Designing a minibinder for the ACT-like domain of yeast threonine dehydratase

A surface that mixes leucines and aromatic rings with exposed backbone poses a chemical problem: a binder must cover the nonpolar side chains without stranding polar groups that would otherwise bond to water. This site, on the ACT-like domain of mitochondrial threonine dehydratase from Saccharomyces cerevisiae, was such a surface.

Target sequence: RIISFEFPERPGALTRFLGGLSDSWNLTLFHYRNHGADIGKVLAGISVPPRENLTFQKFLEDLGYTYHDETD

The 89-residue minibinder met it with two helices and the loop between them.

Starting sequence: SPALARAIIKQGEKLLRVLYDQYKAGEIEIDPRIARLFADAFSKVAPGAAKLMERVAAIAKKHPHPSEGTKQEILDLLDQAIKVLKALQ

Modelled complex:
């Protein structure tokens, strides 16, 4: 899956992201650009087993960052 | 919590390896703000790695277009941070 995120550039932002990842998911790319106004644009490649797609969707929603699935 | 700390250390190492490989290959630049976010994430669970990431942030801020020698210095610091995180696992 290829996901674009808007990370808050605040303490704890990366902690929340890392703490929500499952051991069975693999990061394949991570591109970061500042977007201004304390927001970083991240393009992340995450390999997710198909059986865990619903769990991954819940992670995205629970994380609460603005995101867009770029895979399709 | 101990489970959260383990997750940050493990997932942080995996992410830094991705960052290292991309940077070595010339696919990305290192933004000082992302380096500071890594330092923040490691600050409680892996202070040694956090300190290394603060050094990466400082160099990246000073050298937005690093020489090859400065790029190698950043790569060496990232590798050291990865090794610190791996040793905690």
């Amino acid at each position: 899956r290829i996901i674009s995120f808007e990370f808050p550039e605040r303490p704890g932002a990366l902690t929340r992201f890392l703490g929500g990842l499952s051991d069975s998911w693999n990061l394949t790319l991570f591109h970061y650009r500042n977007h201004g106004a304390d927001i970083g644009k991240v393009l992340a490649g995450i390999s997710v087993p198909p059986r865990e797609n619903l769990t991954f969707q819940k992670f995205l929603e629970d994380l609460g960052y603005t995101y867009h699935d770029e895979t399709d | 919590s101990p489970a959260l700390a383990r997750a940050i250390i493990k997932q942080g190492e995996k992410l830094l390896r991705v960052l290292y490989d991309q940077y070595k290959a010339g696919e990305i630049e290192i933004d000082p703000r992302i380096a500071r976010l890594f330092a923040d994430a490691f600050s409680k669970v892996a202070p040694g790695a956090a300190k290394l990431m603060e050094r990466v942030a400082a160099i990246a801020k000073k050298h937005p277009h690093p020489s090859e020698g400065t790029k190698q210095e950043i790569l060496d610091l990232l590798d050291q941070a990865i090794k610190v995180l791996k040793a905690l696992q």

All structures and outcomes here came from computation, and none was measured in the laboratory. Each variant was made from, and compared with, the best design so far, called the template.

The first variant changed binder Ala7 to Lys and Asp31 to Glu. Ala7, in the first helix, had grazed target Gly19, and Asp31, in the loop, had rested on target Tyr32. Computed binding stayed about level, and neither mutation was kept. Lys7 hydrogen-bonded to the backbone of target Leu21 and Glu31 to that of target Asn34, but lost packing on target Glu9 may have offset these bonds.

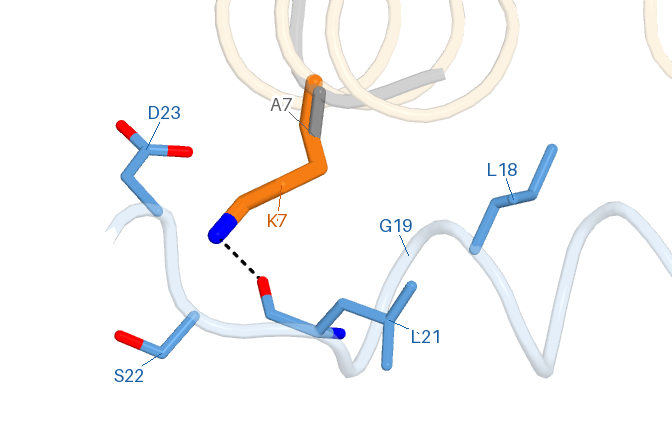
Binder Ala7 to Lys near target Gly19 and Leu21, with the old side chain gray, the new one orange and target residues blue. Dashes in these pictures mark polar contacts in a single prediction; the text counts only contacts that most of the models share.

Next, binder Lys10 went to Arg and Asp40 to Glu. Lys10 had formed a salt bridge with target Asp23, while Asp40, in the second helix, had touched target Pro11 and bonded to the backbone of target Gly12. Predicted affinity was essentially unchanged, so the template stood. The salt bridge and backbone bond both survived, as suited replacements of like charge.

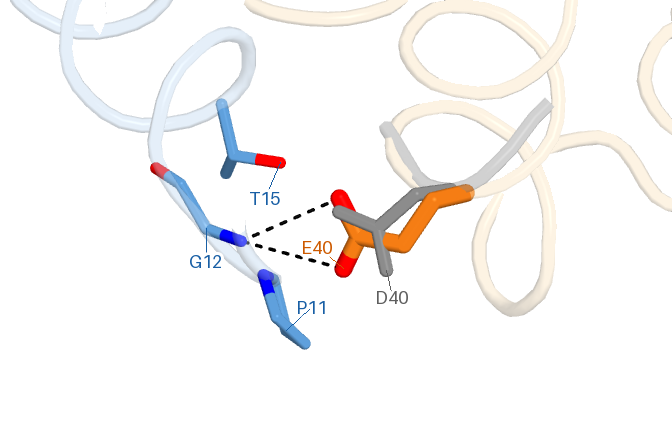
Binder Asp40 to Glu beside target Pro11, Gly12 and Thr15.

Binder Leu37, which lay in the second helix against target Glu9, Leu14 and Tyr32, was mutated to His. Computed binding went up, and this variant became the template. His37 still packed against target Glu9 and Leu14 and now hydrogen-bonded to the glutamate. A polar ring probably suited this border between charged and oily surface better than a hydrocarbon did.

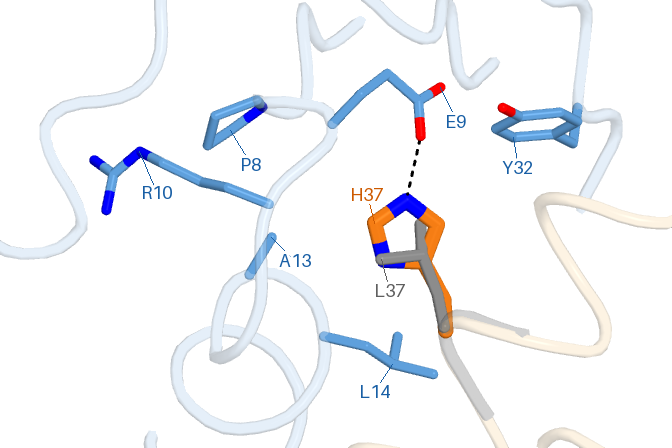
Binder Leu37 to His among target Glu9, Leu14 and Tyr32.

In the binder's first helix, Ile8 went to Ala and Leu15 to Ile. Ile8 had covered target Thr15, and Leu15 had sat among target Leu18, Leu27 and Phe30. Predicted affinity was lower, and the pair was dropped. Ala8 only brushed target Leu18, while Ile15 exchanged that leucine for target Phe17. Either the lost bulk or the altered branching could have loosened the fit.

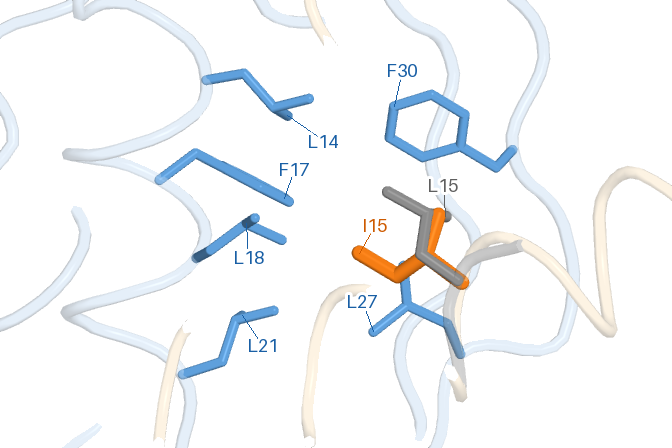
Binder Leu15 to Ile amid target Phe17, Leu18, Leu27 and Phe30.

Another variant combined binder Phe38 to Met with Asp40 to Trp. Phe38 had contacted target Leu14, and Asp40 the target loop at Pro11 and Gly12. It was inferior by the score and was set aside. Met38 still reached Leu14, but Trp40 lay against target Arg10 and Pro11 without the Gly12 bond, and binder Ala41 lost touch with Leu14. The missing hydrogen bond was a plausible cause, though not an isolated one.

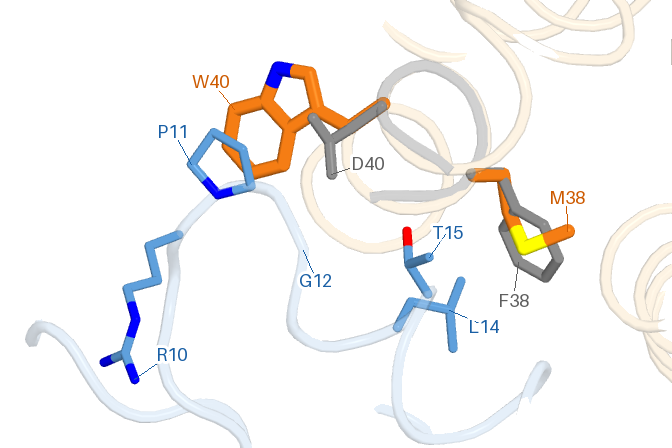
Binder Asp40 to Trp and Phe38 to Met near target Arg10, Pro11, Gly12 and Leu14.

Binder Gln11 to Trp was then paired with Ile34 to Asn. Gln11 had touched target Leu18 and Leu21 and bonded to target Asp23, and Ile34 had lain on target Phe30 and Tyr32. Computed binding went down sharply, so the template was retained. Trp11 spread onto target Trp25, Asn26 and Leu27, binder Lys14 lost its bond to the Trp25 backbone, and the new asparagine did not contact Phe30. Crowding at one position and lost nonpolar cover at the other may both have contributed.

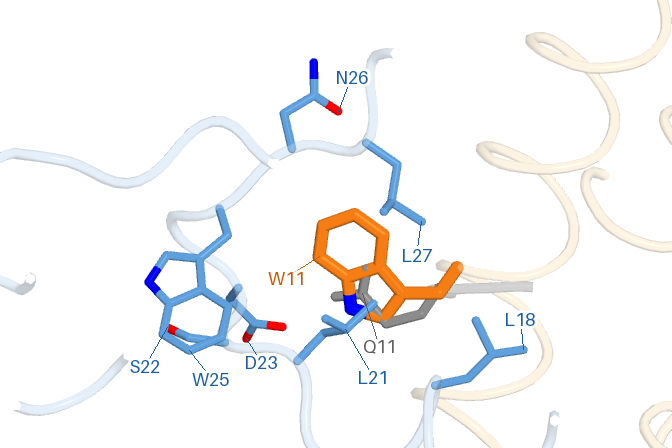
Binder Gln11 to Trp near target Leu18, Leu21, Asp23 and Trp25.

Binder Lys10, the salt-bridge partner of target Asp23, was changed to His alone. Predicted affinity hardly moved, and the mutation was not adopted. His10 made only glancing contact with Asp23, suggesting that the salt bridge was worth little, as is common where water competes for the charges.

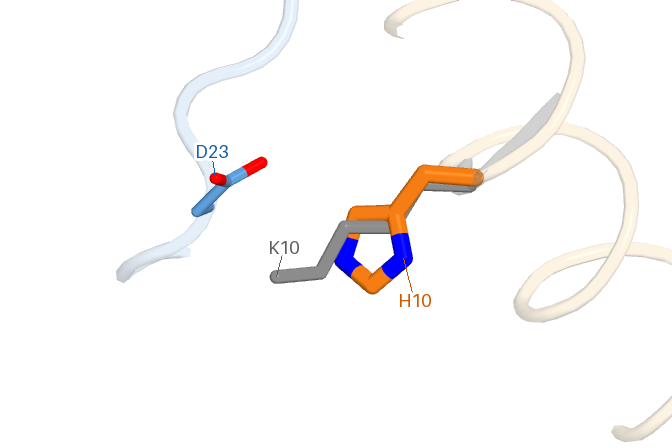
Binder Lys10 to His opposite target Asp23.

The following variant took binder Ala7 to Gln and Ile28 to His. Ala7 had no consistent partner in this template, and Ile28, in the loop, had leaned on target His31. The result was comparable by the score, and neither was kept. Gln7 bonded to the target backbone at Leu18 and Leu21, and His28 at Tyr32. These bonds may only have repaid the cost of displacing water.

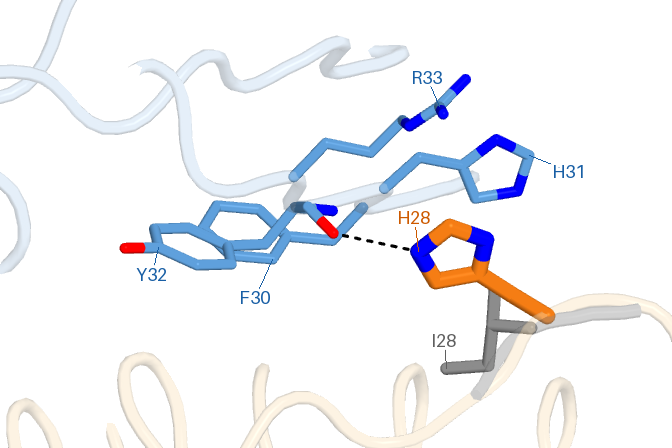
Binder Ile28 to His beside target Phe30, His31 and Tyr32.

Binder Lys10 to Arg was also tried with Gln11 to Asn. Both original residues had engaged target Asp23, and Gln11 had touched target Leu18 and Leu21 as well. Computed binding held steady, leaving the template as it was. Arg10 preserved the salt bridge, and the shorter Asn11 bonded to the backbone of those leucines instead of Asp23, apparently an even trade.

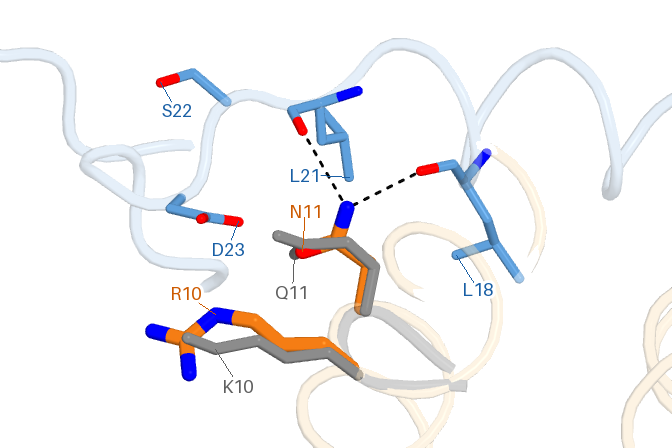
Binder Gln11 to Asn and Lys10 to Arg near target Leu18, Leu21 and Asp23.

Binder Arg33, which touched target Tyr32 and hydrogen-bonded to target Asn34, was mutated to Gly. Predicted affinity was about the same, and the arginine stayed. Gly33 scarcely reached Tyr32, but binder Gln22 gained a bond to target His31, and binder Asp31 to the Asn34 backbone. Either these compensated or the arginine had contributed little.

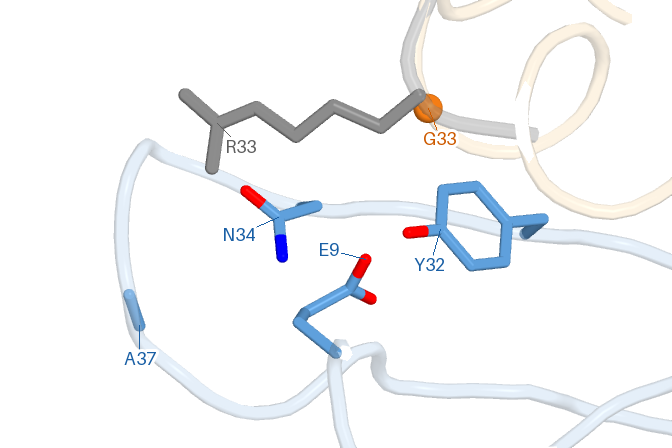
Binder Arg33 to Gly near target Glu9, Tyr32 and Asn34.

Binder Gln22 went to Trp next. The glutamine had rested on target Leu29 and bonded to the strand backbone at target Phe30. The mutation was predicted to diminish binding greatly and was discarded. Trp22 bonded to the backbone of target Thr28 instead, and binder Lys14 lost its bond to target Trp25. The rigid ring probably could not follow the strand as the slender amide had.

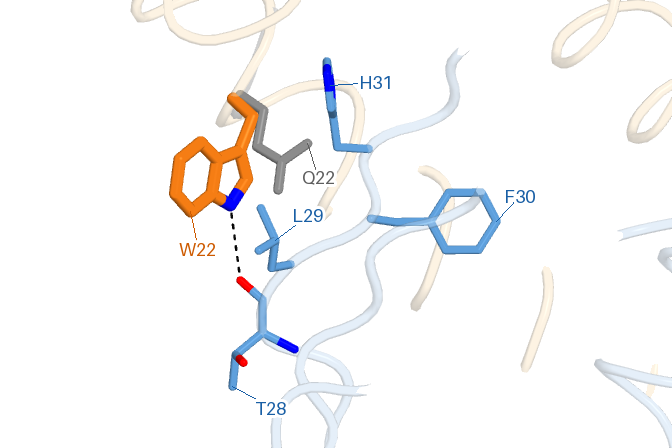
Binder Gln22 to Trp along target Thr28, Leu29, Phe30 and His31.

Binder Ala7 to Leu came with Asp40 to Lys. Ala7 had lacked a stable contact, while Asp40 had met target Pro11 and the Gly12 backbone. Predicted affinity was far lower, and neither was carried forward. Leu7 settled on target Gly19, Lys40 kept Pro11 but lost the Gly12 bond, and binder Ala41 left target Leu14. Unlike Asp or Glu, a lysine side chain cannot accept a bond from a backbone NH, which offered a likely explanation without excluding a cost from Leu7.

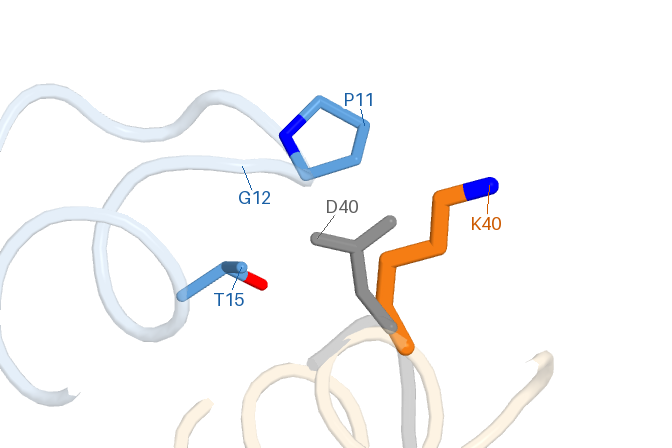
Binder Asp40 to Lys beside target Pro11, Gly12 and Thr15.

In the binder's second helix, Ile34 went to Leu and Phe38 to Ala. Ile34 had covered target Phe30 and Tyr32, and Phe38 had touched target Leu14. This variant was superior by the score and became the template. Leu34 kept the same aromatic partners, while Ala38 hardly reached Leu14. Elsewhere, binder Leu4 met target Gly19, binder Lys14 bonded to target Asn26, and binder Gln11 switched from target Asp23 to the Ser22 backbone. The local contacts did not explain the gain, although removing bulk may have let the helices settle differently.

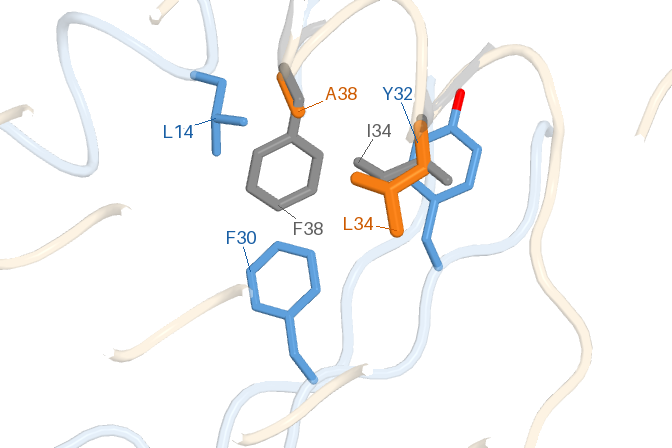
Binder Ile34 to Leu and Phe38 to Ala near target Leu14, Phe30 and Tyr32.

On that template, binder Gln11 went to Asn and Asp31 to Glu. Gln11 had contacted target Leu18, Leu21 and the Ser22 backbone, and Asp31 had touched target Tyr32. Computed binding went up slightly, and both were kept. Asn11 packed against the leucines and bonded to their backbone, Glu31 stayed on Tyr32, and binder Arg33 reached target Glu9. Each mutation had appeared earlier in a neutral pair, so the small gain may have depended on their combination or on the new template.

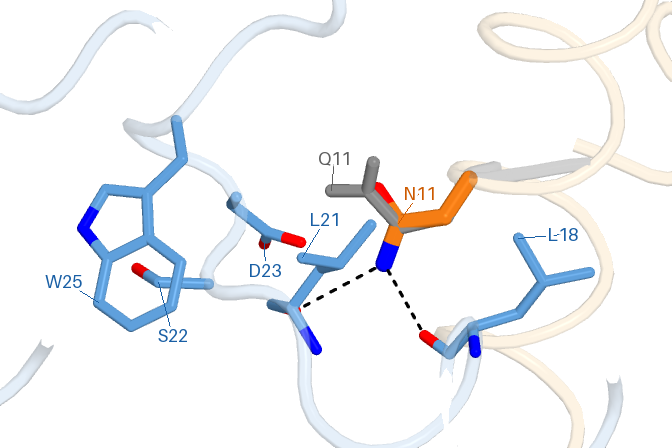
Binder Gln11 to Asn near target Leu18, Leu21 and Ser22.

This last variant was the best overall, with a predicted affinity far higher than that of the start and a confidently modelled interface. It carried Gln11 to Asn, Asp31 to Glu, Ile34 to Leu, Leu37 to His and Phe38 to Ala.

Final sequence: SPALARAIIKNGEKLLRVLYDQYKAGEIEIEPRLARHAADAFSKVAPGAAKLMERVAAIAKKHPHPSEGTKQEILDLLDQAIKVLKALQ

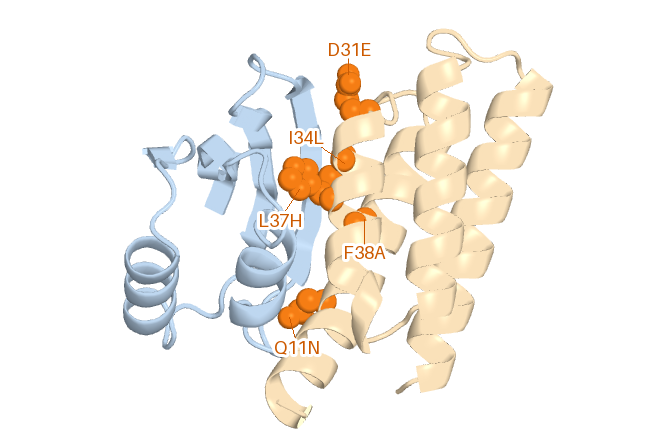
The whole final complex, with the target pale blue, the binder pale orange and side chains that differ from the start as orange spheres.

Overall, the predictions favored a nonpolar center of moderate bulk. Binder Leu15, Val18 and Leu34 together covered target Leu14, Leu18, Leu27, Leu29, Phe30 and Tyr32, and binder position 38 could be small, at least alongside Leu34. Around that center they favored polar binder side chains matched to nearby partners: His37 for target Glu9, an amide at 11 near target Leu18 and Leu21, Lys14 and Gln22 for the target backbone at Trp25 and Phe30, and an acid at 40 for target Gly12.

Binder positions 10 and 33 tolerated change, and extra hydrogen bonds from 7 and 28 brought no evident benefit. The predictions disfavored tryptophan at binder position 22 and, on the less certain evidence of paired mutations, tryptophan at 11, a polar residue at 34, a trimmed 8 with a reshaped 15, and loss of the acid at 40.